# Substitutions in a nanobody directed at a Paenibacillus sigma factor

The target was an ECF-subfamily RNA polymerase sigma-70 factor from Paenibacillus, represented by this sequence: MKGTAVPSEKNEMRDASKSLSFGEKTEILKRYEAFSYQIAHYLLQEERAAQSAAEGALLELYRSEEFFRLTAIQKGEYVRKVSMKHALLVRRQADTSRMRA

The starting binder was a nanobody of 119 residues: QVQLVESGGGLVQAGGSLRLSCAASGSLFFLSNLGWYRQAPGKQRELVATINSDGSTNYADSVKGRFTISRDNAKNTVYLQMNSLKPEDTAVYYCRHEETFLGKDTVYWGQGTQVTVSS

Here is the predicted structure of the unmutated complex.
């Protein structure tokens, strides 16, 4: 058994991404609210847009199983990347709304 | 701007069941504390049940064992399963959504859904 796989270690250590409750995920994400907002605000320089971007970023992170498996340092970099992406999305959505109006 | 849409109310005989739903528009549902309140004619609005972002729940004594609150964060929806309904449960039921972001609390209420329990 041990020579072909390591299932006993995996069997005893549940897949953390499958075991995380929504409450556990929300507690982790609450730690990143201010950081995500600060990144978005640096890029957008407008409070409402920055909040919208940070909200979108936190939702994407909530839905990401990979994020929850990362170390604290890796989580910080992941939040930065997703927050920057959402800041750009917010700007693009504003441009699209102007073209449709 | 969070919009709340309640559904599932109606007329039911005593002993029956109803399931209320409240769908929320908005991006931070998963971080929010949710609840159901009710108001009978001539009475103050009262707490029925709450479910917090950490999953913890609380119930009014008058509904414990009969009502169950739950949430589906993937669908941005909170539910109230009401069993063993009594005429005294007759009221307008309101969904309450408390969003906290960066230390600021914002409370939203639904428009209400009528529940009428006949004897």
């Amino acid at each position: 058994m041990k020579g072909t796989a390591v299932p006993s270690e995996k069997n005893e250590m549940r897949d953390a991404s499958k075991s995380l409750s929504f409450g556990e995920k929300t507690e982790i994400l609450k730690r990143y609210e201010a950081f995500s907002y600060q990144i978005a605000h640096y890029l957008l320089q407008e409070e409402r847009a920055a909040q919208s971007a940070a909200e979108g970023a936190l939702l994407e992170l909530y839905r990401s199983e990979e994020f929850f498996r990362l170390t604290a340092i890796q989580k910080g970099e992941y939040v930065r990347k997703v927050s920057m992406k959402h800041a750009l999305l917010v700007r693009r959505q504003a441009d699209t709304s102007r073209m449709r109006a | 701007q969070v919009q709340l849409v309640e559904s599932g109310g109606g007329l039911v005989q005593a002993g029956g069941s109803l399931r209320l739903s409240c769908a929320a528009s908005g991006s931070l549902f998963f971080l929010s504390n949710l609840g159901w309140y009710r108001q009978a004619p001539g009475k103050q609005r009262e707490l029925v049940a709450t479910i917090n972002s950490d999953g913890s729940t609380n119930y009014a004594d008058s509904v414990k064992g009969r009502f169950t609150i739950s949430r589906d964060n993937a669908k941005n929806t909170v539910y109230l399963q009401m069993n063993s309904l009594k005429p005294e449960d007759t009221a307008v039921y309101y969904c309450r959504h408390e969003e906290t972001f960066l230390g600021k609390d914002t409370v939203y209420w639904g428009q209400g859904t009528q529940v009428t329990v006949s004897s």

The site lay on target helices, where Phe22, Leu29, Tyr37, Leu58, Leu59 and Tyr62 offered nonpolar surface among the polar Thr26, Lys30, Glu33, Gln51 and Glu55. Residues are numbered sequentially along each chain, not by an antibody convention. Every structure and binding outcome here was computed rather than measured. Each design was made from, and compared with, the best so far, called the incumbent.

Design 1. F30Y added a hydroxyl to Phe30 in the binder's CDR1, which lay against target Thr26, Leu29, Leu58, Leu59 and Tyr62. In simulations of the complex, the variant was predicted to bind less favorably than the incumbent. It could not be placed reliably, but this largely nonpolar patch probably offered little compensation for burying a hydroxyl.

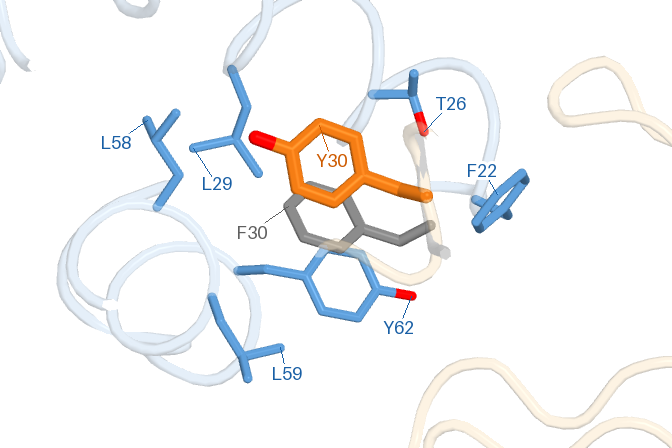
F30Y is shown near target Thr26, Leu29, Leu58, Leu59 and Tyr62, with the old side chain gray, the new one orange and target residues blue. Only one of the repeated predictions is pictured each time, with dashes for its possible hydrogen bonds; the text goes by what most predictions agree on, which may be fewer bonds.

Design 2. T57I replaced Thr57 in CDR2, which had no lasting contact with the target. Predicted binding remained comparable, and the incumbent stayed. Isoleucine did not engage the target either, which probably explains the indifference.

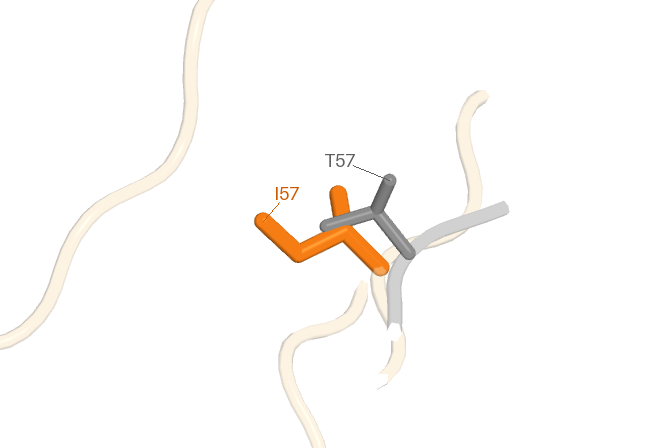
T57I is shown, with no target residue near enough to draw.

Design 3. L31V shortened Leu31 in CDR1, which rested on target Thr26 and Lys30. In computed binding, this was neither a gain nor a loss, and it was not kept. Valine made no persistent contact, and the binder shifted. Its Leu28 left target Glu55 and its Phe30 left Leu59 and Tyr62, while its Phe29 reached target Leu58 and its Phe101 reached Tyr37 and Glu55. These exchanges apparently balanced.

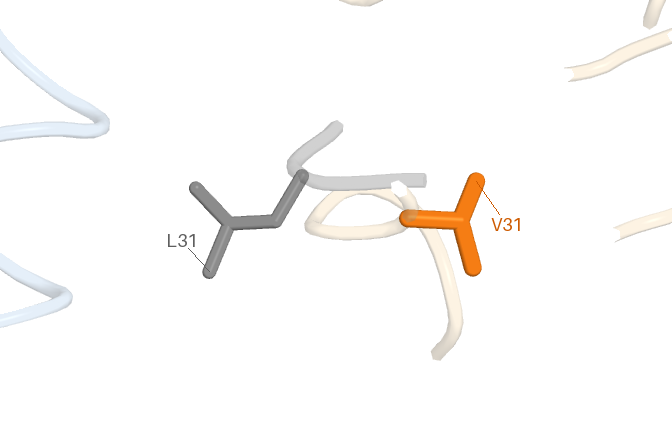
L31V is shown with the old binder superimposed on the new pose and no target residue within drawing range.

Design 4. L102Y altered Leu102 in CDR3, which touched target Glu33, Ala34 and Tyr37 and hydrogen-bonded to Glu33 through its backbone. The variant was predicted to bind far less favorably than the incumbent. No dependable pose emerged; the larger ring may have fitted poorly and disturbed the backbone bond.

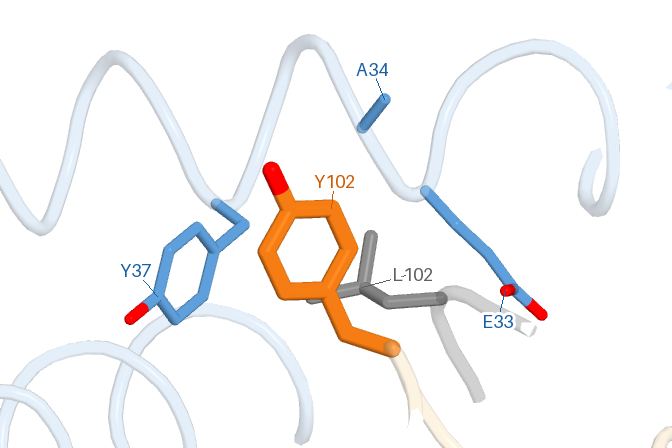
L102Y is shown beside target Glu33, Ala34 and Tyr37.

Design 5. S53G removed the side chain of Ser53 in CDR2, a hydrogen-bond partner of target Lys30. Predicted binding deteriorated. The binder's placement became uncertain, and either the missing hydroxyl or glycine's added flexibility could have been responsible.

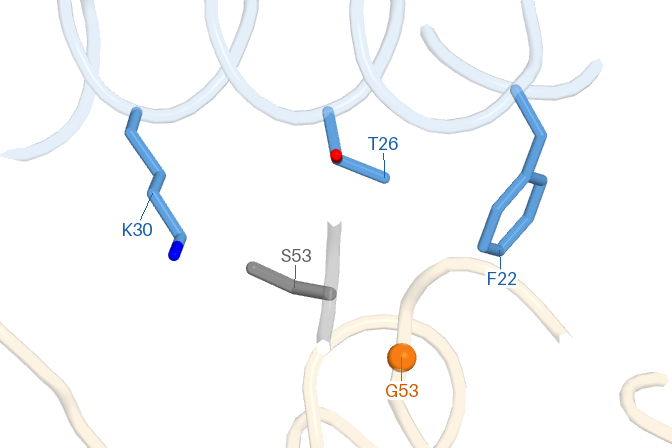
S53G is shown with target Phe22, Thr26 and Lys30.

Design 6. L31Y/I51T/T57I changed binder Leu31, which lay on target Thr26 and Lys30, along with Ile51 and Thr57 in CDR2, which lacked stable contacts. In computed binding, this was a large improvement, and all three substitutions entered the new incumbent. Tyr31 kept leucine's partners, added target Leu29 and Glu33, and hydrogen-bonded to Glu33. Binder Phe101 also gained target Tyr37, while Thr51 and Ile57 stayed disengaged. Tyrosine, which pairs a broad ring with a hydrogen-bond donor, was a plausible contributor, but L31Y was never tested alone.

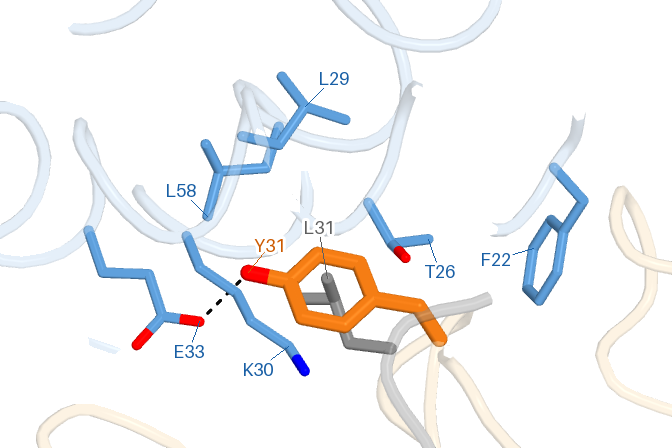
L31Y is shown among target Thr26, Leu29, Lys30 and Glu33.

Design 7. F29Y/G55R/L102E changed a residue in each binder loop. Phe29 had no regular partner, Gly55 grazed target Phe22 and Gly23, and Leu102 met target Glu33, Ala34 and Tyr37. In simulations, the variant was predicted to bind far less favorably than the incumbent. Its pose was unresolved. A glutamate beside target Glu33 might have been repelled, although the other substitutions could also have hurt.

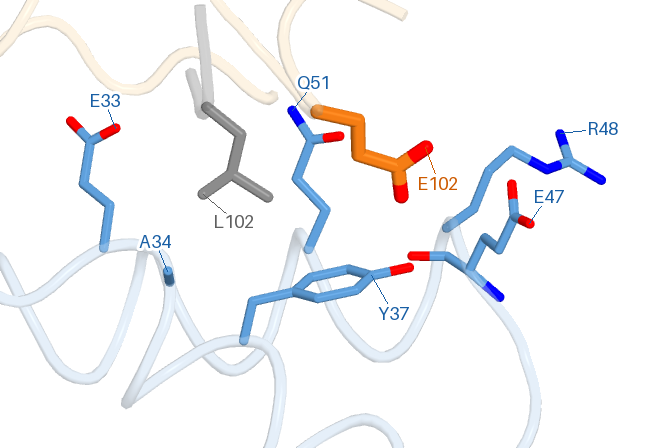
L102E is shown near target Glu33, Ala34 and Tyr37, with the variant superimposed on the earlier pose.

Design 8. D54G replaced Asp54 in CDR2, which only brushed target Gly23, Thr26 and Glu27. Predicted binding deteriorated sharply. No reliable complex resulted, and such light contacts did not explain the loss. Aspartate may have helped to maintain the loop's shape.

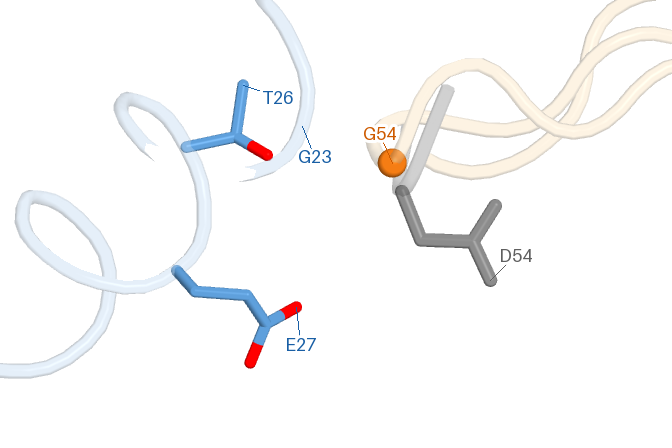
D54G is shown near target Gly23, Thr26 and Glu27, with the variant overlaid on the earlier pose.

Design 9. F30L/Y31N/G55R replaced two CDR1 rings and the binder's lightly contacting Gly55. Phe30 had covered target Leu29, Leu58, Leu59 and Tyr62, and Tyr31 had covered target Thr26, Leu29, Lys30 and Glu33. In computed binding, this was a long step backward. The variant could not be positioned with confidence. Smaller side chains probably sacrificed packing, but their effects could not be separated from each other or from the arginine's.

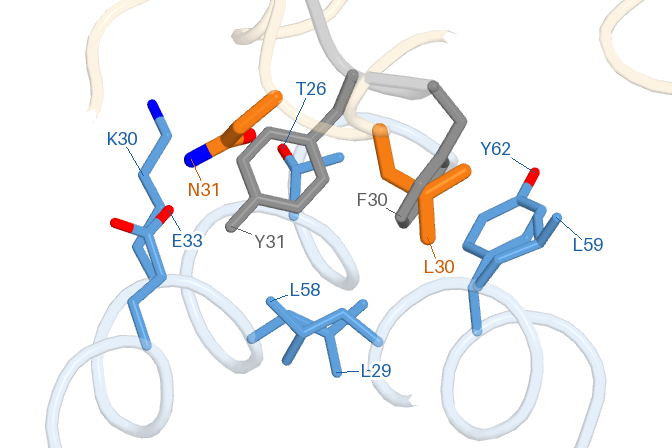
F30L/Y31N is shown on the earlier pose, near target Leu29, Lys30, Glu33, Leu58 and Tyr62.

Design 10. F29M/F101L/L102R changed the binder's unengaged Phe29 and two CDR3 neighbors. Phe101 spanned target Glu33, Tyr37, Gln51, Ala54, Glu55 and Leu58, while Leu102 met target Glu33, Ala34 and Tyr37. The variant was predicted to bind far less favorably than the incumbent. Its pose was uncertain. Lost CDR3 packing may have outweighed any attraction between arginine and target Glu33, though no single substitution could be blamed.

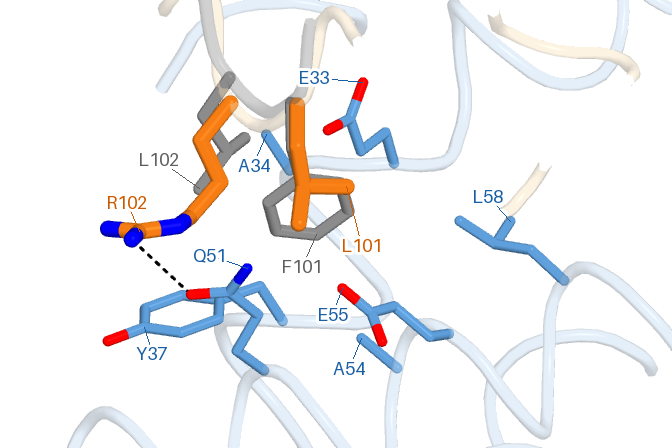
F101L/L102R is shown with target Glu33, Tyr37, Gln51, Glu55 and Leu58.

Design 11. N52T replaced Asn52 in CDR2, which scarcely reached target Phe22. Predicted binding deteriorated greatly. Threonine made the same marginal contact, so the contacts offered no explanation. Its branched side chain may have suited the loop's conformation poorly.

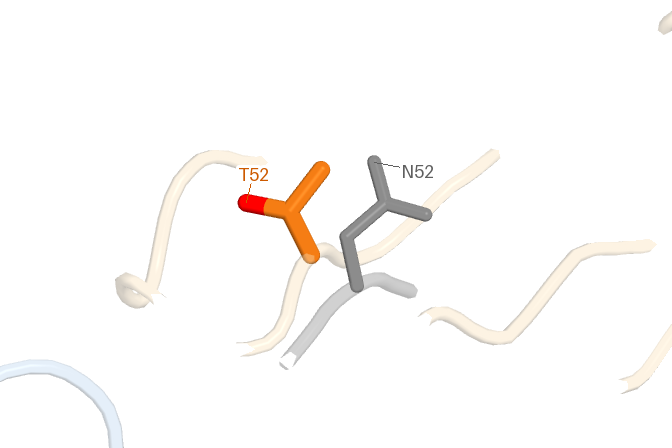
N52T is shown, with no target residue close enough to include.

Design 12. E99L replaced Glu99 in CDR3, whose negative charge sat near that of target Glu55. In computed binding, this was an improvement, and the variant became the incumbent. Leu99 had no sustained target contact, which suggested that the benefit came from relieving repulsion. Elsewhere, binder Tyr31 gained target Leu58, while binder Phe101 and Leu102 lost target Tyr37 and Ala34, respectively.

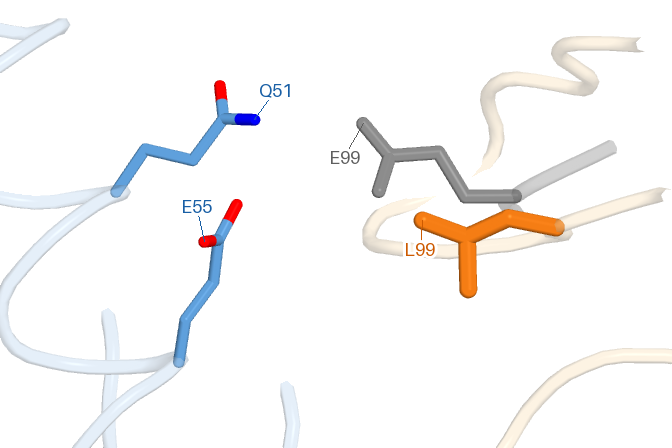
E99L is shown beside target Gln51 and Glu55.

Design 13. Y31Q replaced binder Tyr31, which now lay against target Lys30, Glu33 and Leu58 and hydrogen-bonded to Glu33 and the Lys30 backbone. In simulations, the variant was predicted to bind far less favorably than the incumbent. No trustworthy pose was found. Glutamine can also donate hydrogen bonds, so the ring's reach, rigidity and packing surface probably mattered.

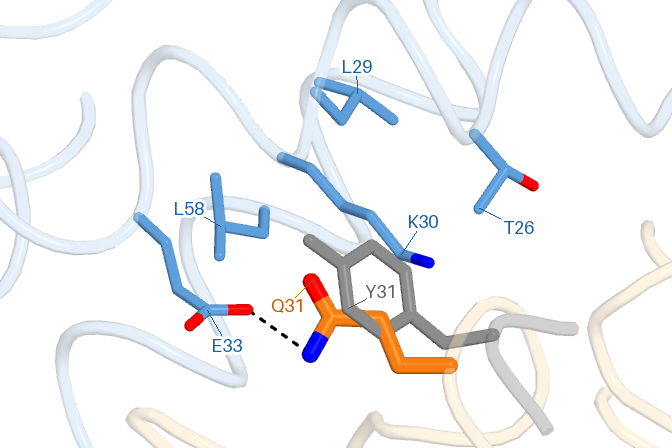
Y31Q is shown among target Thr26, Leu29, Lys30, Glu33 and Leu58.

Design 14. S27K replaced Ser27 in CDR1, which hydrogen-bonded to target Glu55. Predicted binding improved, and the substitution joined the incumbent. Lysine gave up that bond but lay against target Glu55 and Leu59. Its long hydrocarbon stem probably added packing, and its positive charge may have complemented the glutamate, although no salt bridge was seen.

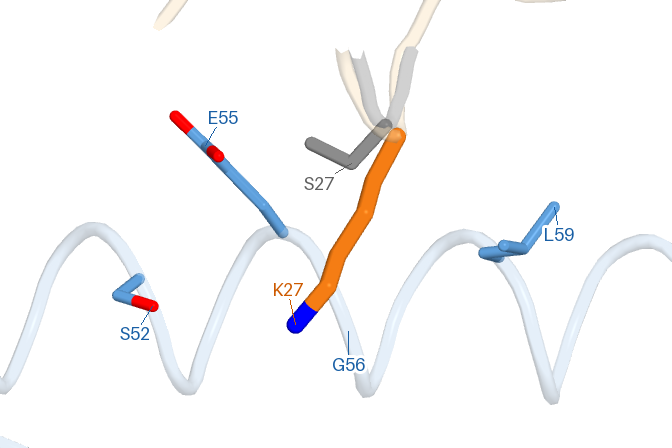
S27K is shown with target Ser52, Glu55, Gly56 and Leu59.

Design 15. Y31W enlarged binder Tyr31, which at this stage touched target Leu29, Lys30, Glu33 and Leu58 and hydrogen-bonded to Glu33. In computed binding, this was neither a gain nor a loss, so tyrosine stayed. Tryptophan reproduced those contacts, including the bond, suggesting that either donor-bearing ring could serve. Binder Asn73 gained target Phe22, while binder Phe30 lost target Thr26 and Leu29.

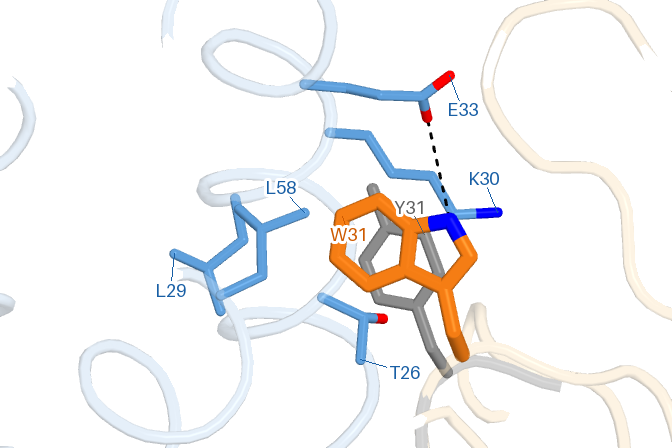
Y31W is shown among target Thr26, Leu29, Lys30, Glu33 and Leu58.

Design 16. K27H replaced binder Lys27, which rested on target Glu55 and Leu59. The variant was predicted to bind less favorably than the incumbent. Histidine only grazed Glu55 and no longer reached Leu59. Being shorter and mostly uncharged at neutral pH, it probably supplied neither lysine's packing nor its attraction.

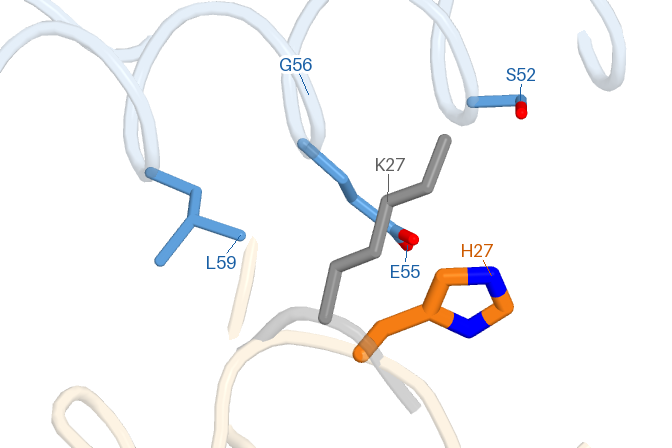
K27H is shown with target Ser52, Glu55, Gly56 and Leu59.

The best binder overall was design 14, carrying S27K/L31Y/I51T/T57I/E99L. Its interface was modelled with confidence, and it was predicted to bind far better than the starting nanobody.

Its sequence was: QVQLVESGGGLVQAGGSLRLSCAASGKLFFYSNLGWYRQAPGKQRELVATTNSDGSINYADSVKGRFTISRDNAKNTVYLQMNSLKPEDTAVYYCRHELTFLGKDTVYWGQGTQVTVSS

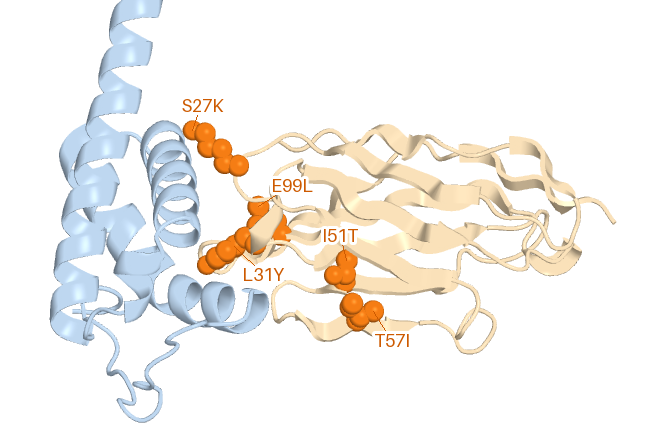
The final complex is shown with the target pale blue, the binder pale orange and the side chains that differ from the start as orange spheres.

Against this target, the predictions favored an interface carried by binder positions 30, 31, 101 and 102. Position 30 preferred phenylalanine to tyrosine against the target's leucine-rich patch. Position 31 did best with an aromatic hydrogen-bond donor, tyrosine or tryptophan, facing target Glu33. Binder Phe101 supplied broad packing, though it was never varied alone, and Leu102 combined nonpolar contact with a backbone bond to the same glutamate.

Around target Glu55, the predictions favored a long, positive side chain at binder position 27 and an uncharged one at 99. In CDR2 they favored keeping Ser53, which hydrogen-bonded to target Thr26 and Lys30, and also Asn52 and Asp54 despite their faint contacts. The choices to avoid were glutamine at 31, tyrosine at 102, threonine at 52, glycine at 53 or 54, and a negative charge beside target Glu55.